The surface of this bacterial EVE domain poses a problem of burial. Much of the site is β-strand, rich in aromatic and aliphatic side chains, with arginines and lysine among them. A binder has to cover the greasy parts without stranding a charge or leaving a backbone polar group unpaired. All structures and binding outcomes here came from a structure prediction model, and none was measured in an assay.

Target sequence: MTRYWIAVACYEHVRIGREGGFMQVCHGKATPLKRLREGDIVAYYSPTERLGEKSPCQSFTSIGRVAGGEPYQVHMFDEFYPYRRDVVWFDAQVARLDHCWPD

Starting design, an 88-residue minibinder: RITRKTLRLVSSSGGPGAPYYLDDDDDDDDDDVYLVDADGPIKPPREPIEDTFVFYDDDRTLKVRISLYPDPDDDDVVYVELEVEELN

A model of the two together, with the target as the first chain:
């Protein structure tokens, strides 16, 4: 039985995760990622384009399958050491009123 | 087969921009759809949004429709609806 998860992150963070094959949530916390299991499906909702900015995105921006392994900690910058979980992000077609991207 | 689930998310403070959390009063951990904790406020849309993903995974084609919409009677409540269909 496949489980499905909704995760929330700004679109900028979603794009970074898609390039690297991972996800981060909740300011880099490990606990939410530990709830995920290999084979679970996760979809991102992005309320904004960038964290802490009033640049609305309000779209579901990615969907992928949680990969094997455990959450792991990395250093991104300064004092920010988020936990990540590997995800195989699908090359999904998006069907909505304003068309799939890229244009 | 079609799997359908609606998540009810409740604002903790009730103000604009407040974070929304899963309303766990009525939720069953055996459900197929869950919320991973949010980076910050979900910021409900002015009107419902809906997106559909179609992708191939594990020798099957999946169609996943996801929508997010506010409760018409409660400004502190947002619903996320997910529908999953396996296509052959």
């Amino acid at each position: 039985m496949t489980r499905y998860w909704i995760a929330v992150a700004c679109y900028e963070h979603v794009r970074i995760g898609r390039e690297g094959g991972f996800m981060q949530v909740c300011h880099g916390k490990a606990t939410p990622l530990k709830r995920l299991r290999e084979g679970d499906i996760v979809a991102y909702y992005s309320p904004t384009e960038r964290l802490g900015e009033k640049s609305p995105c309000q779209s579901f921006t990615s969907i992928g399958r949680v990969a094997g392994g455990e959450p792991y900690q990395v250093h991104m910058f300064d004092e920010f050491y988020p936990y990540r979980r590997d995800v195989v992000w699908f090359d999904a077609q998006v069907a909505r009123l304003d068309h799939c991207w890229p244009d | 087969r079609i799997t359908r689930k609606t998540l009810r998310l409740v604002s903790s403070s009730g103000g604009p921009g407040a974070p929304y959390y899963l309303d766990d009063d009525d939720d069953d951990d055996d459900d197929d759809v869950y919320l991973v904790d949010a980076d910050g406020p979900i910021k409900p849309p002015r009107e419902p949004i809906e997106d559909t993903f179609v992708f191939y995974d594990d020798d099957r084609t999946l169609k996943v429709r996801i929508s997010l919409y506010p409760d018409p009677d409660d400004d502190d409540v947002v619903y996320v609806e997910l529908e999953v269909e396996e296509l052959n």

At the outset, the binder's third and fourth strands lay against target Y45, F60, I63 and F90, while its fifth touched target Y4 and I6. A script chose the mutations, and each mutant was built from and compared with the incumbent, the best design up to that point.

## Mutant 1

I49L/F53Y/I66F/L82Q was predicted to bind worse and could not be placed on the target with confidence. Binder I49, F53 and I66 had all rested against target F60, and L82 against target Y4. Extra bulk around F60 or added polarity on a greasy surface could have been responsible, but the mutations could not be separated. The starting design remained the incumbent.

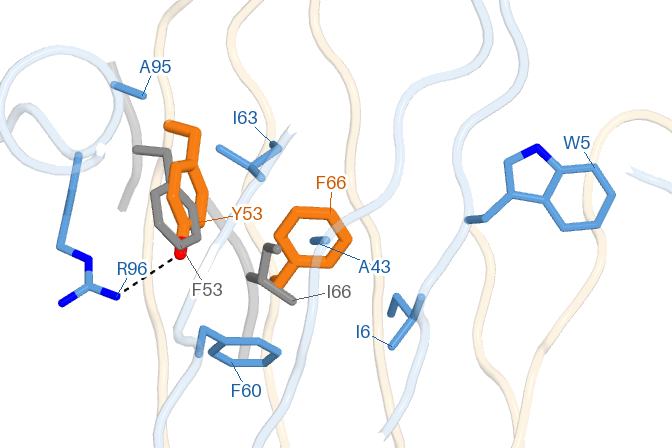
F53Y and I66F near target I6, F60 and I63, with old side chains gray, new ones orange and target residues blue. Only one of the repeated predictions is pictured each time, with dashes for its possible hydrogen bonds; the text counts only contacts that most of the models share.

## Mutant 2

L62W left predicted binding about the same. The leucine, on the binder's fourth strand, had no consistent partner, and the tryptophan only grazed target Y4, probably burying too little to matter. Elsewhere, binder D39 met target C26, while a backbone hydrogen bond from binder K43 to target Q58 disappeared. The mutation was not kept.

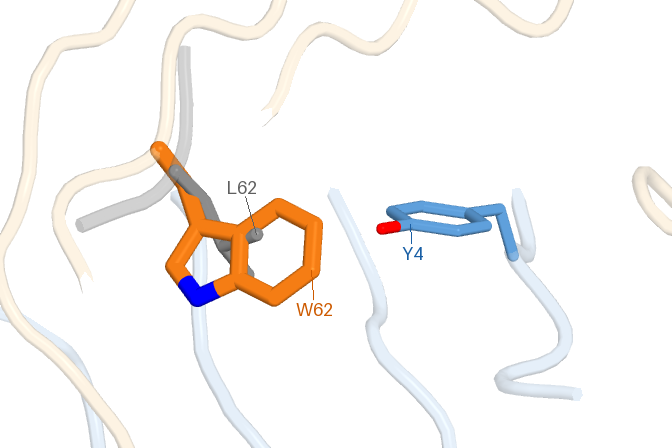
L62W beside target Y4.

## Mutant 3

With G17Y/V33L, predicted binding was stronger, and this became the incumbent. On the binder's second strand, V33 had only brushed target Y4, whereas the longer leucine lay against both Y4 and I6. Loop position 17 made no lasting contact as glycine or tyrosine, and the K43 hydrogen bond to target Q58 was lost. The leucine's reach was the likelier source of the gain, though it was not tested alone.

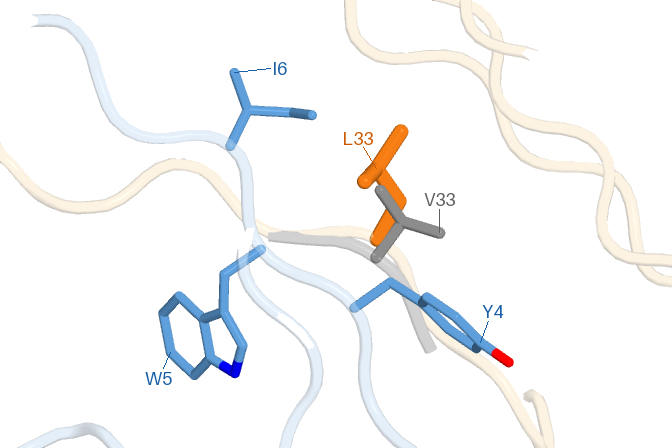
V33L with target Y4, W5 and I6.

## Mutant 4

L35E was computed to be strongly unfavorable and was discarded. Binder L35, also on the second strand, had covered target I6 while its backbone hydrogen-bonded to target R35. The glutamate lay against target W5 instead, in a different binding pose. A carboxylate is costly to desolvate, which plausibly made it a poor cover for an isoleucine.

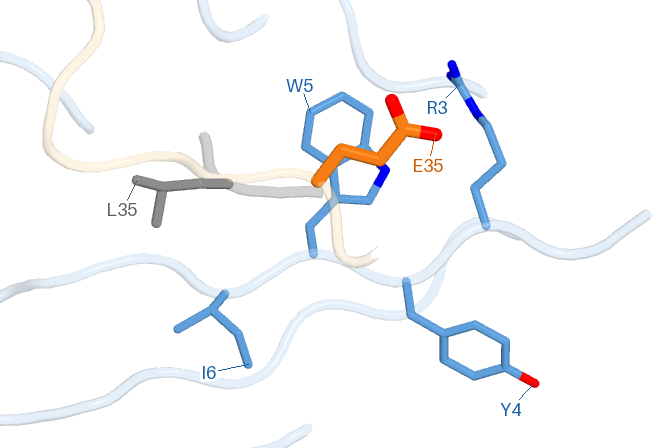
L35E with target R3, Y4, W5 and I6.

## Mutant 5

For A38L/I66K, the predicted effect was strongly negative, and no reliable pose emerged. Binder A38 was a loop residue without a regular partner, but I66 had sat against target I6 and F60. Burying a lysine's charge there was the more obvious liability, although the pairing left that unproven. Neither mutation was retained.

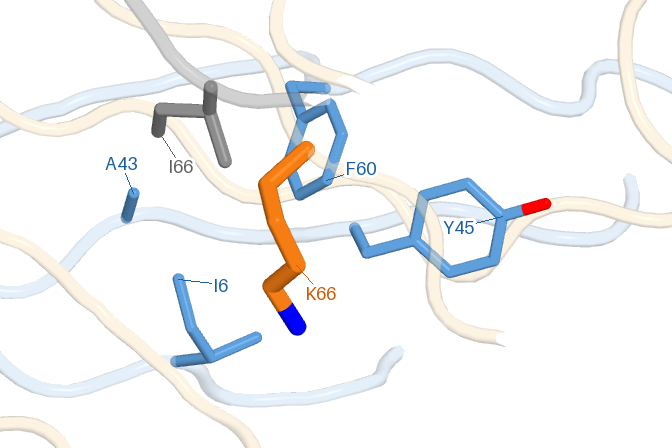
I66K, laid onto the earlier design's pose, with target I6, A43, Y45 and F60.

## Mutant 6

P48K/V54D made little difference to predicted binding, so the incumbent stood. Binder loop position 48 stayed clear of the target either way. On the third strand, V54 had formed a main-chain hydrogen bond with target Q93, which the aspartate lacked, and the binder docked differently. The contacts did not explain why this cost so little.

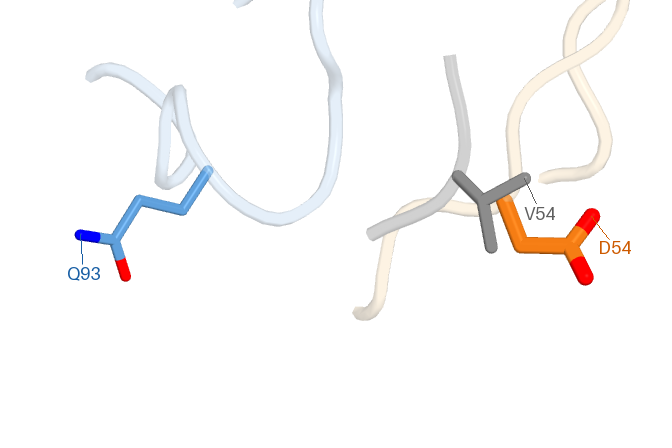
V54D beside target Q93.

## Mutant 7

V54I was predicted to bind worse and was set aside. The isoleucine preserved the main-chain hydrogen bond to target Q93 and added no new contact. Why an extra methyl group should have hurt when the aspartate-containing mutant broke even was not apparent from the interface.

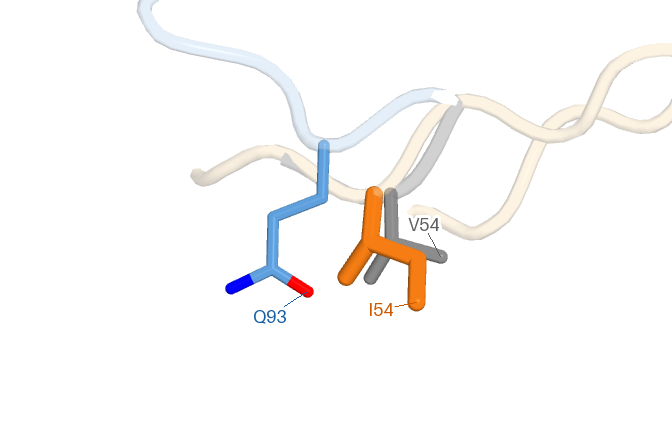
V54I beside target Q93.

## Mutant 8

D51N was computed to be favorable and became the incumbent. On the third strand, binder D51 had leaned on target F60, hydrogen-bonded to its backbone and formed a salt bridge with target R96. Asparagine gave up the salt bridge, kept both interactions with F60 and added contact with target S59. Binder K5 also came to rest on target Y4. A neutral amide is cheaper to bury beside an aromatic ring, and that saving may have outweighed the ion pair.

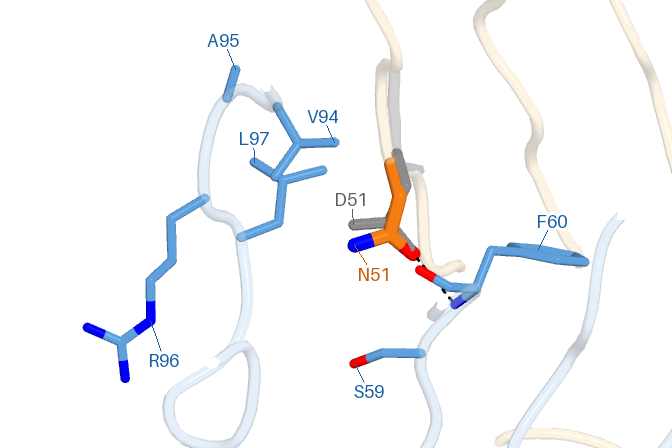
D51N among target S59, F60, A95 and R96.

## Mutant 9

K5Y made predicted binding much weaker and was not adopted. On the binder's first strand, the tyrosine touched target Y4 just as the lysine had, yet the whole binder took up a different pose. Pairing two aromatic rings was chemically reasonable, and the local contacts offered no reason for the loss.

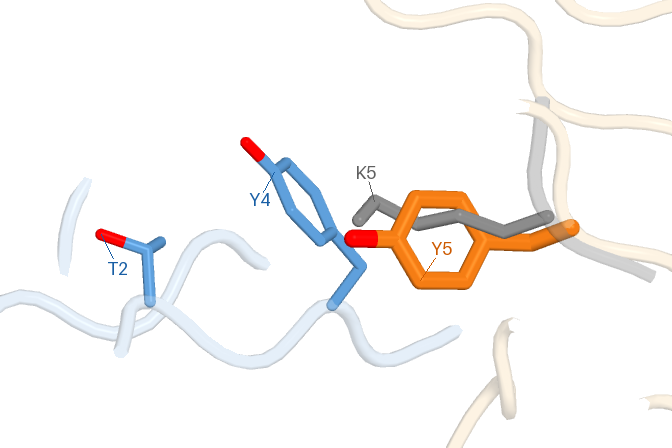
K5Y with target T2 and Y4.

## Mutant 10

L35V/F53Q was predicted to bind far worse, leaving the incumbent in place. Binder F53 had spanned target F60, T61, S62, I63, A92 and V94. In the altered pose, glutamine touched target S59, F60 and R96 and hydrogen-bonded to the F60 backbone. Meanwhile, position 35 left target I6 and R35 for R3 and W5. Both mutations removed hydrophobic surface, and the new hydrogen bond apparently could not compensate.

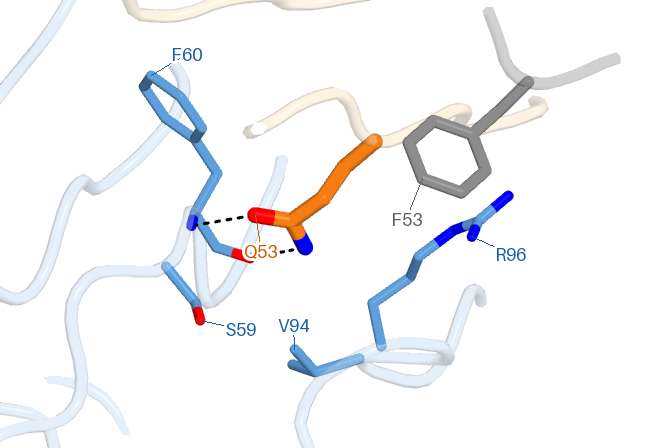
F53Q, with the old binder laid onto the new pose, near target S59, F60, V94 and R96.

## Mutant 11

The predicted effect of K5Y/V36L/I66L/V80I was positive, and all four mutations passed into the new incumbent. The clearest change was in the loop after the binder's second strand. Binder V36 had touched target W5, I6, A7 and P32. Leucine gave up the I6 packing but extended to M23, V25 and the target's own L36, while retaining the backbone hydrogen bonds to target I6 and R35. Binder positions 5, 66 and 80 kept their partners, target Y4, F60 and I6 respectively.

Fuller occupation of that hydrophobic pocket was a plausible explanation, but no mutant isolated it. K5Y, so unfavorable alone in the predictions, was accommodated in this company.

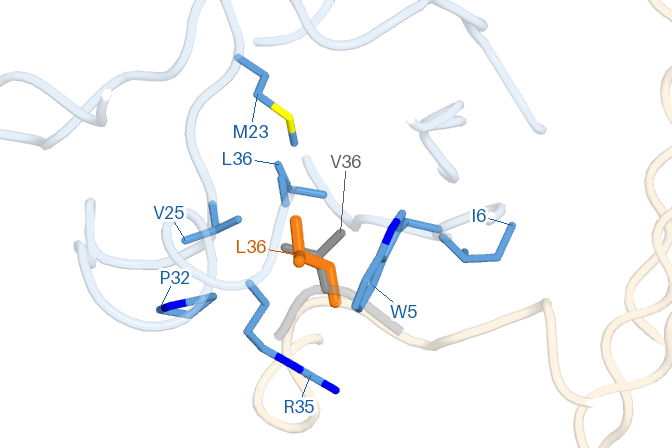
V36L among target W5, I6, M23, V25, P32 and L36.

## Mutant 12

Y5G/D32V/Y34M/K63T gave weaker predicted binding and was dropped. Glycine removed the contact between binder position 5 and target Y4, although V32 now leaned on that ring and kept its main-chain bond to it. M34 retained the tyrosine's packing on target R3 and W5 and its backbone pairing with Y4 and I6. Binder position 63 stayed out of contact.

Binder L36 lost its hydrogen bond to target R35, while binder D39 and K43 picked up target C26 and Q58. Losing two aromatic rings may have mattered, but no single cause could be assigned.

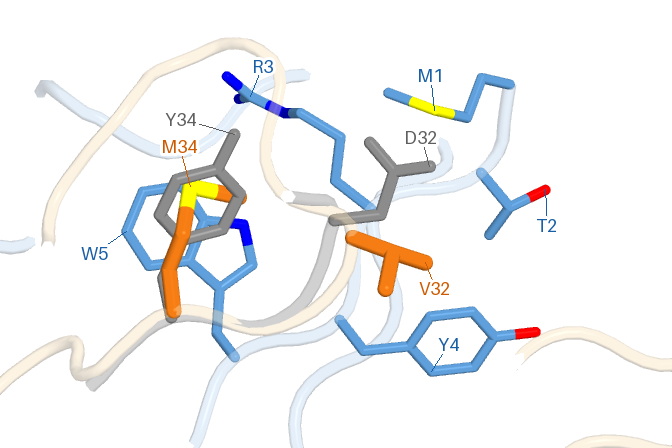
Y34M and D32V along target R3, Y4 and W5.

## Mutant 13

L66S/V84I was computed to be markedly unfavorable and went no further. Binder S66 still touched target F60, and I84 on the fifth strand still touched target Y4. The pose slipped, however, bringing binder L82 onto target I6 and breaking the bond from binder L36 to target R35. A small polar serine probably covered F60 poorly, though V84I could have contributed.

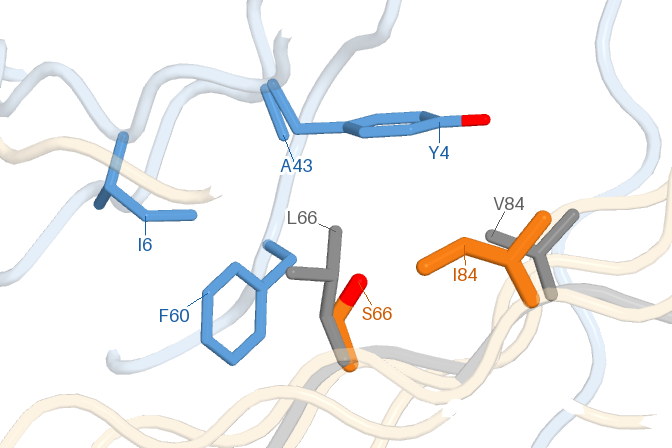
L66S and V84I with target Y4, I6 and F60.

## Mutant 14

With Y34F/I49A, predicted binding was much weaker, and the incumbent was unchanged. Binder I49, on the third strand, had rested on target Y45 and Q58, and alanine reached neither. F34 left target R3 and W5 for V8, keeping the backbone bond to I6 but not to Y4. Binder D32 moved from target Y4 to V8 and C26, and binder L7 met target I6 as L33 lost both Y4 and I6. The strand pairing appeared to have slid along the target.

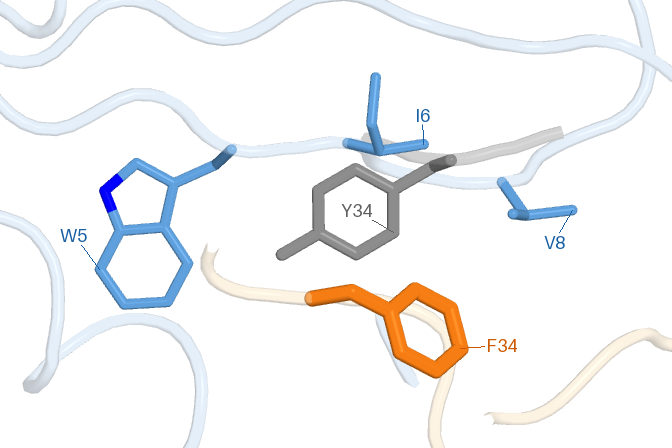
Y34F, with the old binder laid onto the new pose, near target W5, I6 and V8.

## Mutant 15

L35E, now in the later background, was predicted to bind worse and was not kept. As before, glutamate exchanged target I6 and R35 for W5. The pose shifted, with binder D32 moving from target Y4 to V8, L33 losing Y4 and I6, and L7 meeting I6. A new salt bridge between binder D30 and target R35 did not make up the difference. The penalty was milder this time, but both results suggested that position 35 needed a hydrophobic side chain.

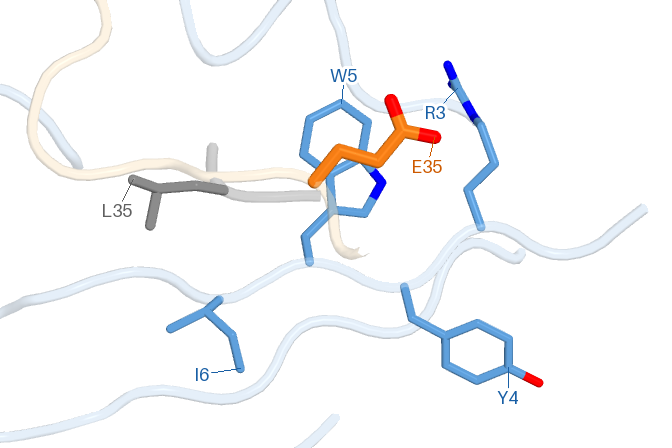
L35E in the later background, with target R3, Y4, W5 and I6.

## Mutant 16

For I49A alone, the predicted effect was strongly negative, so the isoleucine stayed. Contact with target Y45 and Q58 vanished, and binder L7, D32 and L33 rearranged just as in Y34F/I49A. Truncating I49 was therefore sufficient for a large loss without Y34F. Its bulk seemed to help hold even distant parts of the interface in register.

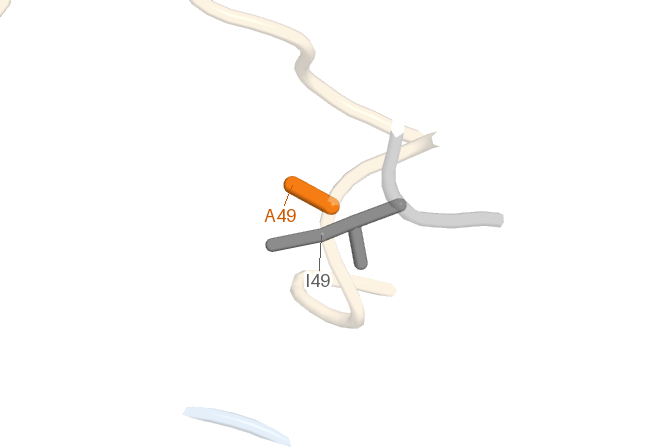
I49A, with the old binder laid onto the new pose and no target residue near enough to draw.

## Mutant 17

V64T was predicted to bind much worse and was rejected. On the fourth strand, binder V64 had packed against target I63, but threonine scarcely reached it and the pose changed. Because the two side chains are nearly the same shape, the likely cost was a hydroxyl replacing a methyl on a nonpolar surface.

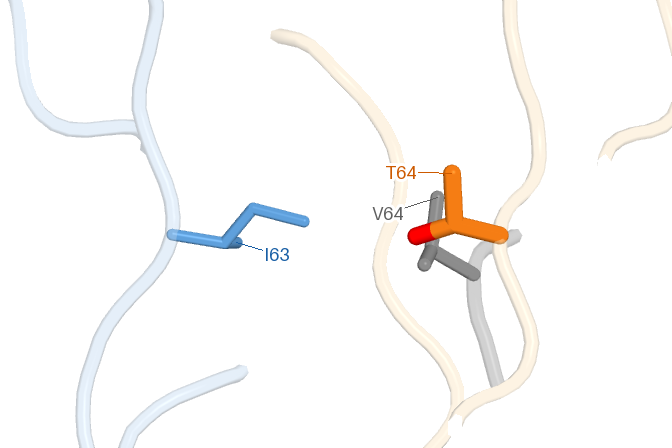
V64T beside target I63.

## Mutant 18

Y34D/D37E/E50I/R65Y was computed to be highly unfavorable, with no dependable pose, and was not carried forward. Binder Y34 had covered target R3 and W5 while pairing with the target backbone. Binder D37 had bridged to target K29 and touched P32, E50 had rested on target L97, and R65 had no stable partner. Replacing the ring at 34 with a short, charged residue that favors strands poorly was a reasonable suspect, but the other mutations could not be excluded.

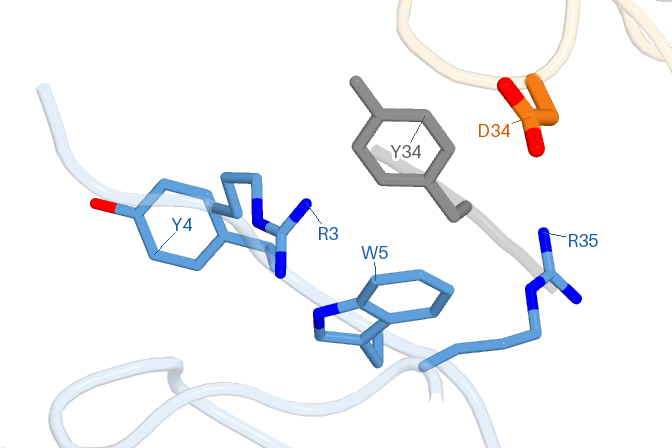
Y34D, laid onto the earlier design's pose, with target R3, Y4, W5 and R35.

## The final design

The best design overall was mutant 11, which carried K5Y/G17Y/V33L/V36L/D51N/I66L/V80I relative to the start. It was predicted to bind far better than the starting design, with a confidently modelled interface.

Final sequence: RITRYTLRLVSSSGGPYAPYYLDDDDDDDDDDLYLLDADGPIKPPREPIENTFVFYDDDRTLKVRLSLYPDPDDDDVVYIELEVEELN

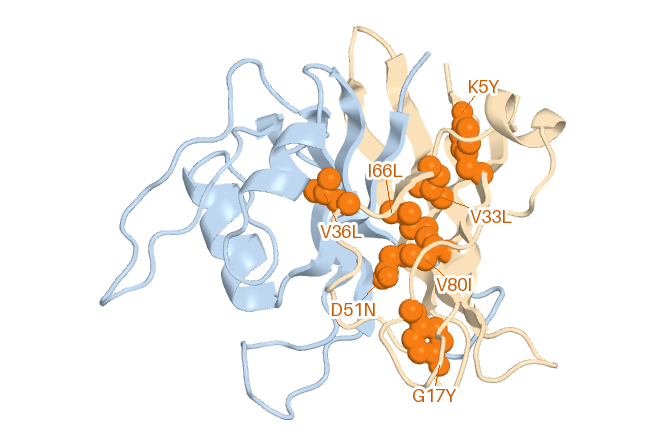
The final complex, with the target pale blue, the binder pale orange and side chains that differ from the start as orange spheres.

## What the target wanted

The predictions favored backbone pairing flanked by hydrophobic side chains. Binder residues 32 to 36 ran along target Y4 to I6, with leucines at 33 and 35 covering I6, tyrosine at 34 over R3 and W5, and leucine at 36 reaching toward M23 and V25. Binder Y5, I80, L82 and V84 completed the cover of target Y4 and I6.

Around target Y45, F60 and I63, the favored designs kept a bulky aliphatic residue at 49, phenylalanines at 53 and 55, valine at 64 and leucines at 66 and 68. At 51, a neutral amide bonding to the F60 backbone was preferred to a carboxylate. Binder D37 and D39 paired with target K29, and D57 with target R65, though these salt bridges were never tested individually.

The clearest things to avoid, by these predictions, were a charge at 35, a hydroxyl at 64 and truncation at 49. Polar replacements at 53 and 66 also fared badly, but only ever alongside other mutations. Even conservative changes needed checking, since V54I was computed to be unfavorable and the outcome with K5Y depended on what accompanied it.